# Designing a minibinder for the THUMP domain of MJ1257

The target is the THUMP domain of the uncharacterized *Methanocaldococcus jannaschii* protein MJ1257.

Target sequence: NIIKENKNNLKFSLRIIPLEIGCQTDINEIKKAISFLINKKKEKLKNKSFVVRCNRRGNHEFTSEELERIIGEYVLENFKDLNLRVNLKDWDFKINIEILQDESYISIFQ

Starting minibinder: MTLKEMLRKALEEALNNPDFDPSTKAAIQILRNAPEDKFDRLVRRIAESPDGVPVPVRRGGKTHFFFIEKVQ

Computed backbone of the complex, before any changes:
Amino acid sequence: NIIKENKNNLKFSLRIIPLEIGCQTDINEIKKAISFLINKKKEKLKNKSFVVRCNRRGNHEFTSEELERIIGEYVLENFKDLNLRVNLKDWDFKINIEILQDESYISIFQ
Amino acid sequence: MTLKEMLRKALEEALNNPDFDPSTKAAIQILRNAPEDKFDRLVRRIAESPDGVPVPVRRGGKTHFFFIEKVQ
């Protein structure tokens, strides 16, 4: 909205979210952590679209894009009962993965 | 209100959020008290990041992570 962009009246606020869960940096451990969060939030996530975003620092045998794809496919396959869909442009919630070498931190944002 | 002022306000609100535990609030306080050059760089990262920014805060051998995003 153009009105929200004027220089004297910013029409947004900032939100600070502590990241929800940590695990060892390992694709299976990340899948387990994500499943835990999705199961905890099931009723809020039903019939919604999502995106997976990964930011990583360190040396790994996968790229951020590879992990995003792996996790997106995993969520669709393992939570079919939630009727989810991927939408990279206009998502309802984001699965955020922050990787710091051997530690990964995951949260789900709406 | 400038983006920098908005960030200071959000940090103050987080410090007063009863749902955040003391360890989380201690990490938020470190971020609030960051040197001015680091604080300004964070503000610029937020301005440049429409999808939000992850912010690590190291405290006592642990790294706390916060996600900072614009909410309309």
């Amino acid at each position: 909205n153009i009105i929200k962009e004027n220089k004297n009246n910013l029409k947004f606020s900032l939100r600070i979210i502590p990241l929800e869960i940590g695990c060892q940096t390992d694709i299976n451990e990340i899948k387990k952590a994500i499943s835990f969060l999705i199961n905890k939030k099931k009723e809020k996530l039903k019939n919604k679209s999502f995106v997976v975003r990964c930011n990583r620092r360190g040396n790994h045998e996968f790229t951020s894009e590879e992990l995003e794809r792996i996790i997106g496919e995993y969520v669709l396959e393992n939570f079919k009962d939630l009727n989810l869909r991927v939408n990279l442009k206009d998502w309802d919630f984001k699965i955020n993965i922050e990787i710091l070498q051997d530690e990964s931190y995951i949260s789900i944002f709406q | 209100m400038t983006l920098k002022e908005m960030l200071r306000k959000a940090l103050e609100e987080a410090l007063n959020n009863p749902d955040f535990d003391p360890s989380t609030k201690a990490a938020i306080q470190i971020l609030r008290n960051a040197p001015e050059d680091k604080f300004d760089r964070l503000v610029r990262r937020i301005a440049e990041s429409p999808d939000g920014v992850p912010v690590p805060v190291r405290r006592g051998g642990k790294t706390h992570f916060f996600f900072i995003e614009k909410v309309q």

Nothing here was tested at the bench: the structures and all changes in binding are a model's predictions.

## The binder's helices

Q: What happens with T24V, in the binder's second helix?

A: In silico, it ties with the incumbent, the best design so far, which here is the starting sequence. Threonine and valine are similar in shape and both rest against target P18, so the hydroxyl seems to matter little. T24 stays.

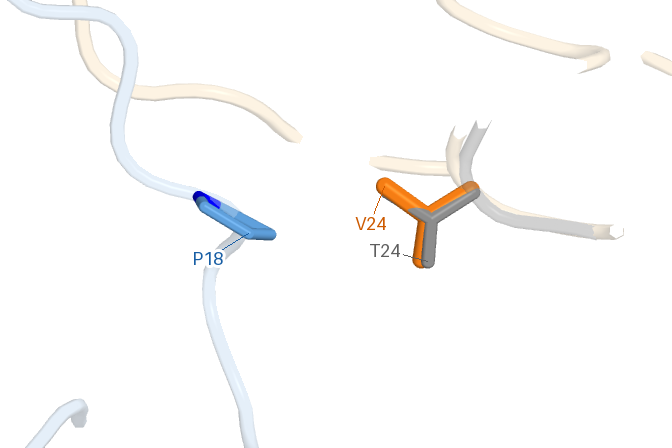
T24V beside target P18, with the old side chain in gray, the new one in orange and target residues in blue. These views use one predicted model apiece and draw its polar contacts as dashes; the text follows the consensus of the predictions, so the two can differ.

Q: What does L7I do in the first helix?

A: Binding is predicted to stay about the same, and the incumbent remains. Isoleucine takes over leucine's hydrophobic contact with target L14, although binder M6 loses touch with that residue.

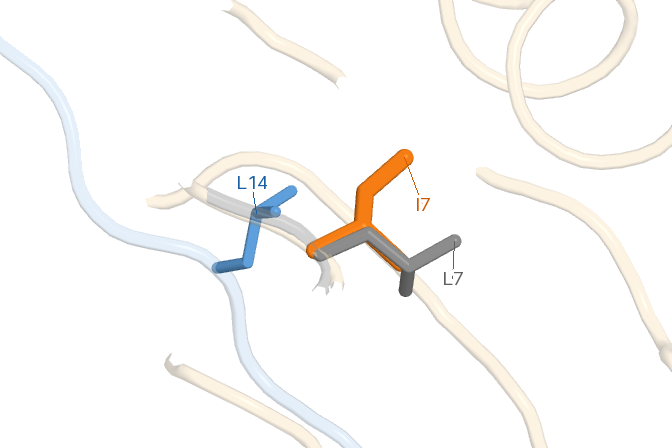
L7I beside target L14.

Q: How does M6L in the first helix fare together with the loop replacement D51N?

A: The pair performs like the incumbent in silico and is not kept. Leucine preserves methionine's contacts with target F12 and L14 and adds target L10. Binder N51 grazes target R57, where aspartate had no steady contact, and the backbone of binder G52 hydrogen-bonds to that arginine. More contacts need not mean a better design.

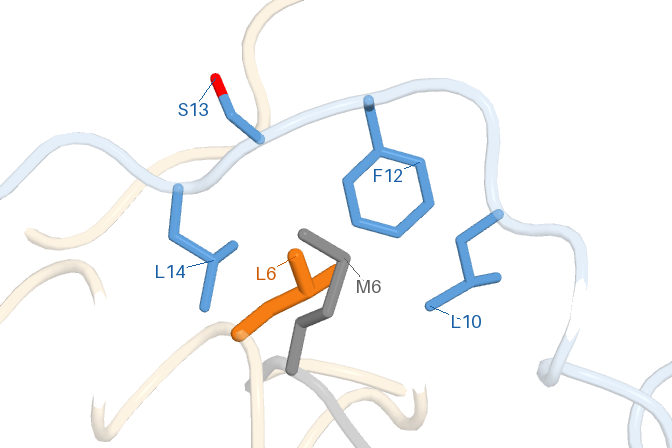
M6L with target L10, F12, S13 and L14.

Q: What about a much larger side chain in the first helix, L7W?

A: Predicted binding hardly moves, so L7 stays. Tryptophan reaches target I16 as well as L14, and binder K70 meets target L14, but binder I68 loses target I16. The bulk appears to redistribute the packing without improving it.

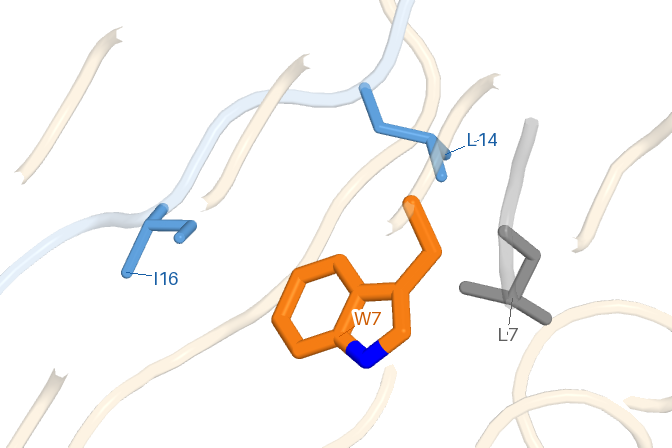
L7W with target L14 and I16.

## The binder's second strand

Q: What follows from shortening an acidic side chain with E69D?

A: The design draws level with the incumbent in silico and is set aside. Aspartate retains the backbone hydrogen bond and salt bridge to target R15, while giving up glutamate's packing against it. Binder F65 picks up target L100. Either length of acid seems acceptable.

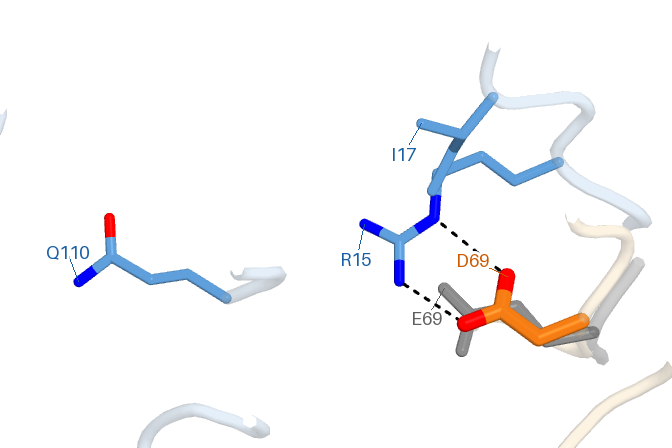
E69D with target R15, I17 and Q110.

Q: And if E69D is combined with F65S on the same strand?

A: No real change in binding is predicted, and neither replacement is kept. Aspartate behaves as before. Serine, like phenylalanine, lies against target L19 and forms a backbone hydrogen bond to it. This suggests that strand pairing matters more here than the ring.

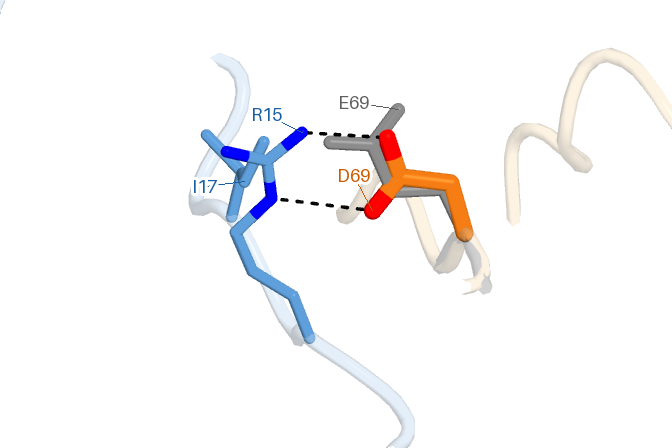
E69D with target R15 and I17.

Q: How does F67L, midway along the strand, compare?

A: It outperforms the incumbent in silico and takes its place. Leucine keeps the backbone hydrogen bond to target I17 and the packing against target I17 and L19, and also reaches target E98, though binder I68 loses target I16. A smaller, flexible hydrophobic side chain may fit this surface better than a flat ring.

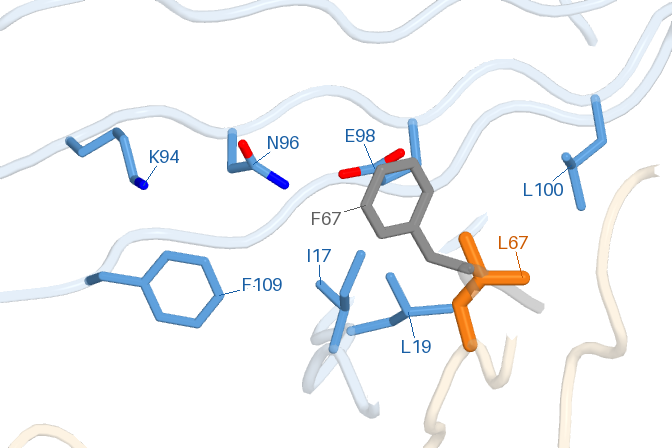
F67L among target I17, L19, E98 and L100.

## Around target L14 and I16

Q: With L67 in place, what does A10L do in the first helix?

A: It is predicted to leave binding much as it was, so A10 stays. Leucine adds target R15 to alanine's partners, L14 and I16. Binder I68 regains target I16 while binder L11 loses it, which looks like an even trade.

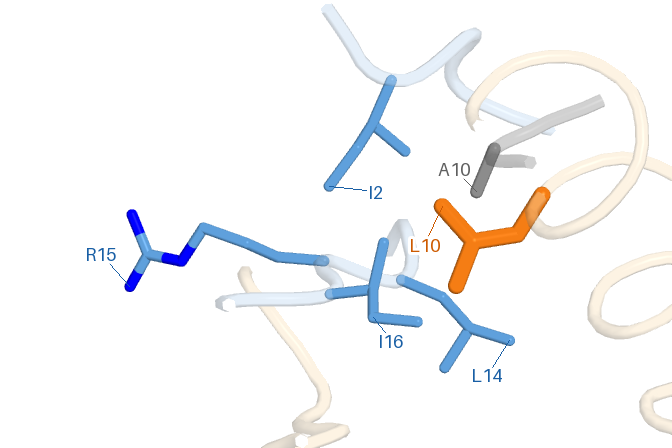
A10L with target I2, L14, R15 and I16.

Q: What comes of putting a charge in that helix with M6K?

A: The result in silico is a tie, and the incumbent holds. Lysine's hydrocarbon stem covers target F12 and L14 as methionine did. It also touches target N9 and hydrogen-bonds to the backbone of target N9 and F12, which probably helps accommodate its charge.

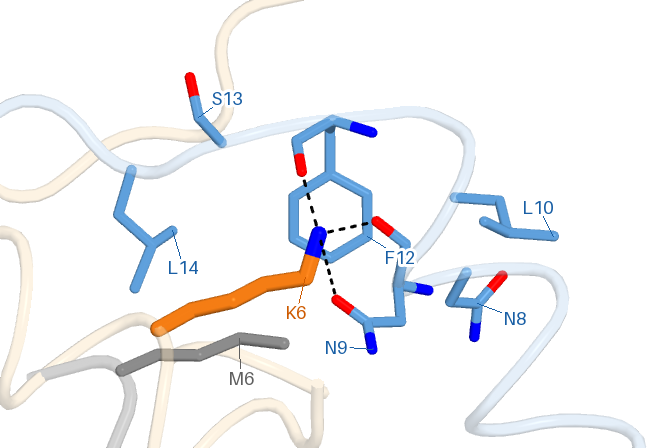
M6K with target N9, F12 and L14.

Q: What does the polar replacement I68N do in the second strand?

A: It is predicted to weaken binding and is dropped. Isoleucine only brushed target R15 and I16. Asparagine lies against target R15 and I17, with a backbone hydrogen bond to R15, but the whole binder shifts. Despite new contacts elsewhere, binder L3 loses target F12 and L14, and binder A10 loses target L14. Isoleucine may help hold strand and helix in position.

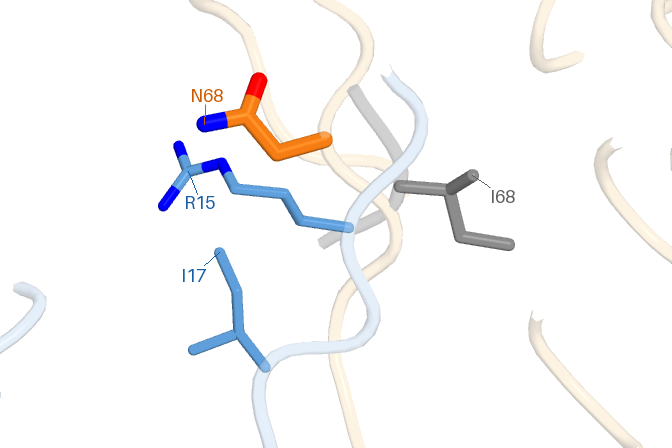
I68N with target R15 and I17.

## The binder's loop and the hydrophobic face

Q: How do F20L, in the loop after the first helix, and I46F, in the third helix, fare together?

A: This design underperforms in silico, and the incumbent stays. Binder position 20 slips from packing against target P18 to grazing it, while position 46 goes from grazing target L14 to packing against it. Binder L3 loses target F12 and L14, and binder L67 loses its packing with target I17. Either replacement could be responsible.

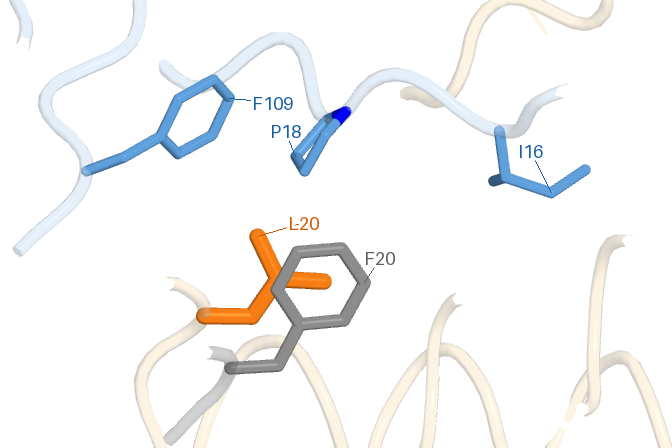
F20L with target I16, P18 and F109.

Q: What about D19L in that loop, with P54V in the first strand?

A: The pair is predicted to strengthen binding greatly and becomes the incumbent. Binder D19 had no steady contact, whereas leucine meets target W91. Binder P54 only skimmed target L100 and Y105, whereas valine settles against target L19 and Y105. Binder F20 also gains target F109. Wider hydrophobic coverage is a plausible cause, and valine generally suits a strand better than proline, but neither replacement is tested alone.

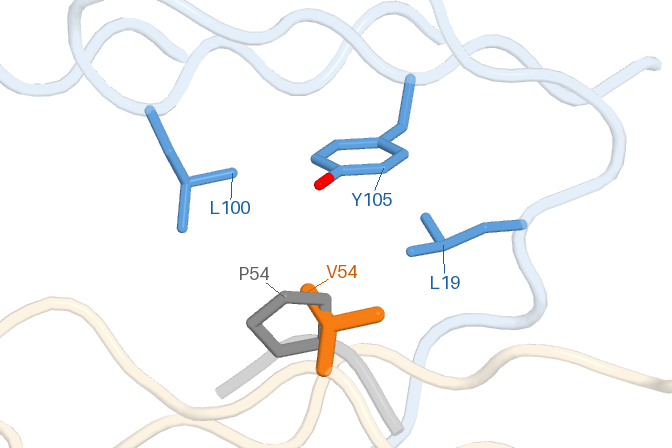
P54V with target L19, L100 and Y105.

Q: Starting from that design, what does F20V do?

A: It underperforms by a wide margin in silico, so F20 stays. The ring lay against target P18 and F109, while valine makes no steady contact, and neighbouring binder L19 loses target W91. A short side chain that branches near the backbone may both fall short of the target and disturb the loop.

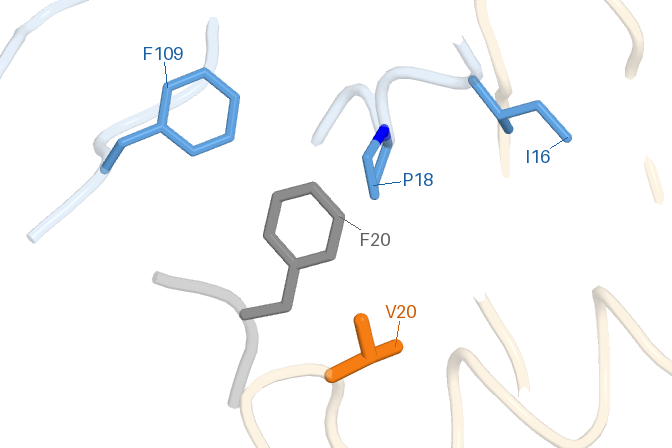
F20V with target I16, P18 and F109.

Q: How does F20I fare alongside F65I in the second strand?

A: Much weaker binding is predicted, and both are discarded. Binder I20 keeps target P18 but not F109, while binder I65 preserves the backbone bond and packing with target L19. The loop makes new hydrogen bonds to target K44 and Q110, yet binder L19 loses target W91 and binder V54 loses target L19 and Y105. The resemblance to F20V points toward position 20, without clearing F65I.

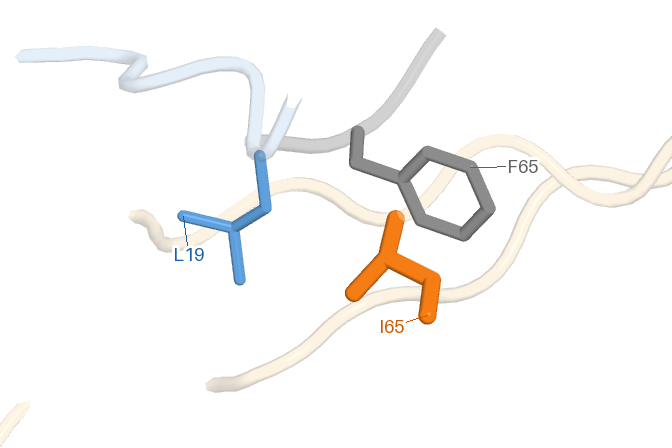
F65I beside target L19.

Q: What happens with L11S in the first helix and L67E in the second strand?

A: Together they are predicted to weaken binding, and the incumbent remains. Serine only brushes target I16, which leucine covered. Glutamate keeps the backbone bond to target I17 but loses the packing with target I17 and L19, and puts a negative charge beside target E98. Contacts with target W91 and Y105 also disappear. Repulsion and lost packing are both plausible causes.

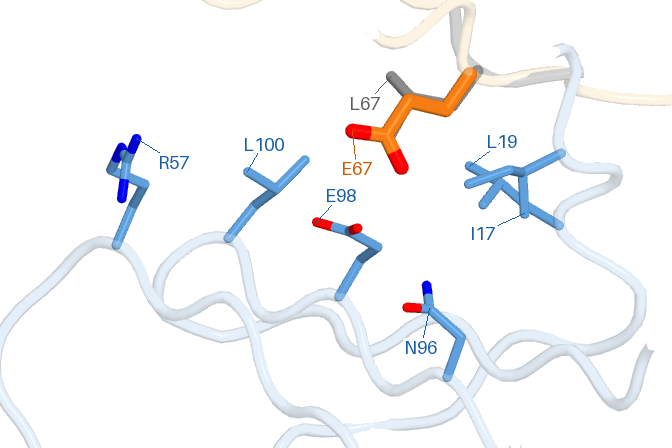
L67E with target I17, L19, R57 and E98.

Q: What does the conservative replacement I46L do in the third helix?

A: It underperforms the incumbent in silico and is not kept. Leucine rests against target L14, which isoleucine only grazed, so the contacts do not explain the loss. The I46F design also increased this contact and fell behind, though it carried another replacement.

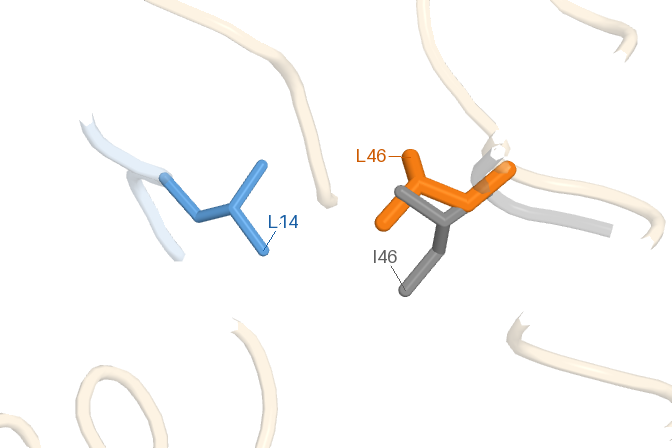
I46L beside target L14.

Q: What if the binder's loop takes two polar residues, L19S and F20K?

A: Predicted binding is about unchanged, and the incumbent stays. Serine gives up target W91, and lysine loses target F109 and only skims P18. The contacts do not explain why this is tolerated when F20V is not. The loop's hydrophobic contacts are apparently dispensable in some combinations, hinting that V54 contributes to the earlier gain.

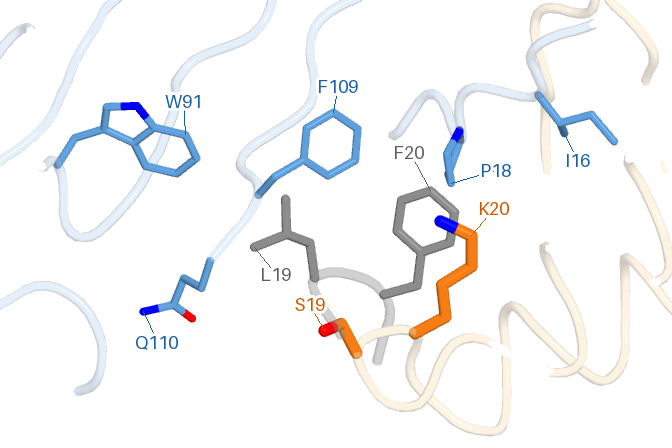
L19S and F20K with target P18, W91 and F109.

## Beside target F12 and R15

Q: How does M6K behave in the first helix of the present incumbent?

A: Again it makes no appreciable difference in silico, so M6 stays. Lysine maintains methionine's packing with target F12 and L14 and hydrogen-bonds to the backbone of target F12, this time without engaging N9.

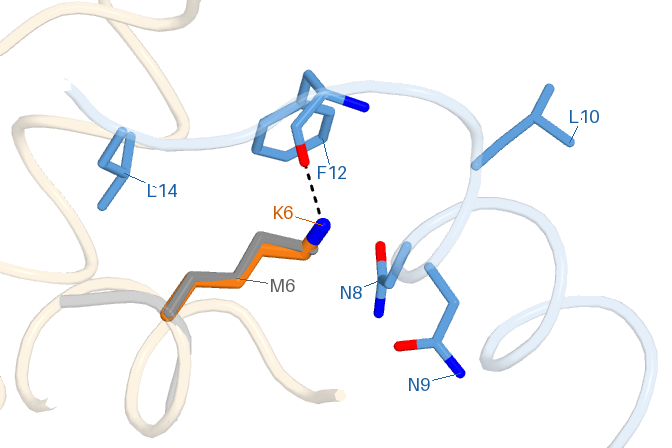
M6K with target N9, F12 and L14.

Q: What follows from removing a charge in the second strand with E69Q?

A: It is predicted to strengthen binding and becomes the incumbent. Glutamate formed salt bridges with target R15 and R57 but also sat near the like charge of target E98. Glutamine hydrogen-bonds to both arginines, lies against them and keeps the backbone bond to R15. The backbones of binder P50 and K70 gain hydrogen bonds to target R57, though some packing with target I17 and S13 is lost. The amide probably satisfies the arginines while relieving repulsion, which E69D, still charged, would not do.

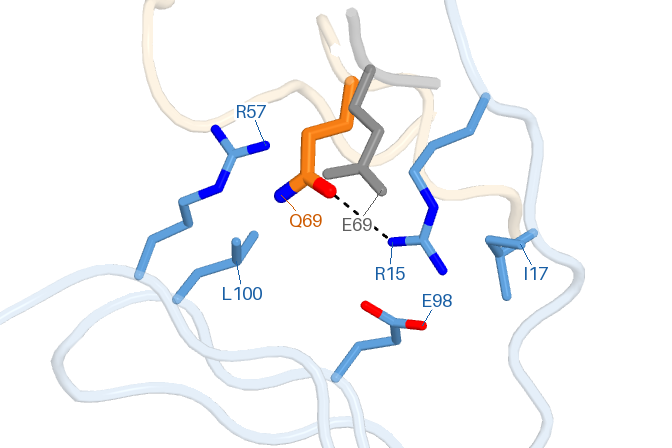
E69Q with target R15, R57 and E98.

## What this target wants from a binder

The best design overall carries D19L, P54V, F67L and E69Q. It far outperforms the starting minibinder in silico, with a confidently predicted interface.

Final minibinder: MTLKEMLRKALEEALNNPLFDPSTKAAIQILRNAPEDKFDRLVRRIAESPDGVVVPVRRGGKTHFFLIQKVQ

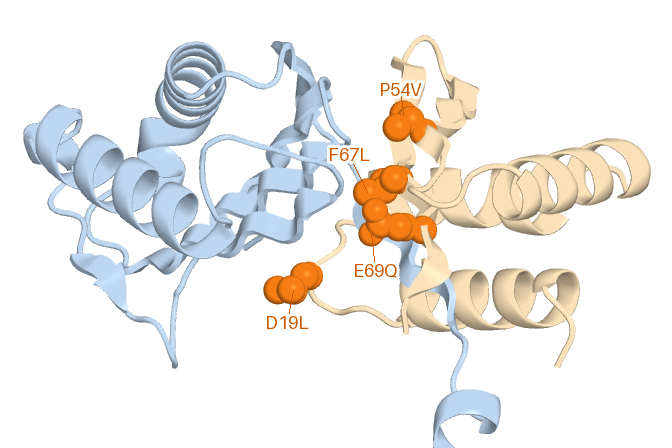
The final complex, with the target in pale blue, the binder in pale orange and side chains that differ from the start as orange spheres.

The predictions favor a binder strand that pairs with the target's backbone, binder positions 65, 67, 69 and 71 bonding to target L19, I17, R15 and S13 respectively. Along that strand they prefer leucine to phenylalanine at 67, isoleucine to asparagine at 68, and neutral glutamine at 69, where the target's arginines lie near an acid.

They also favor hydrophobic coverage around the strand. The binder's first helix covers target F12, L14 and I16, and tolerates several side chains with hydrocarbon bulk at positions 6, 7 and 10. Binder L19 and V54, beneficial as a pair, extend the coverage to target W91, L19 and Y105. Phenylalanine is a well-supported choice at binder position 20, against target P18 and F109, although lysine is tolerated alongside S19.

The predictions argue against valine at binder position 20 and against leucine in place of binder I46. Less directly, they discourage isoleucine at 20 and negative charge near target E98. They favor keeping the helix and strand seated together over simply adding contacts.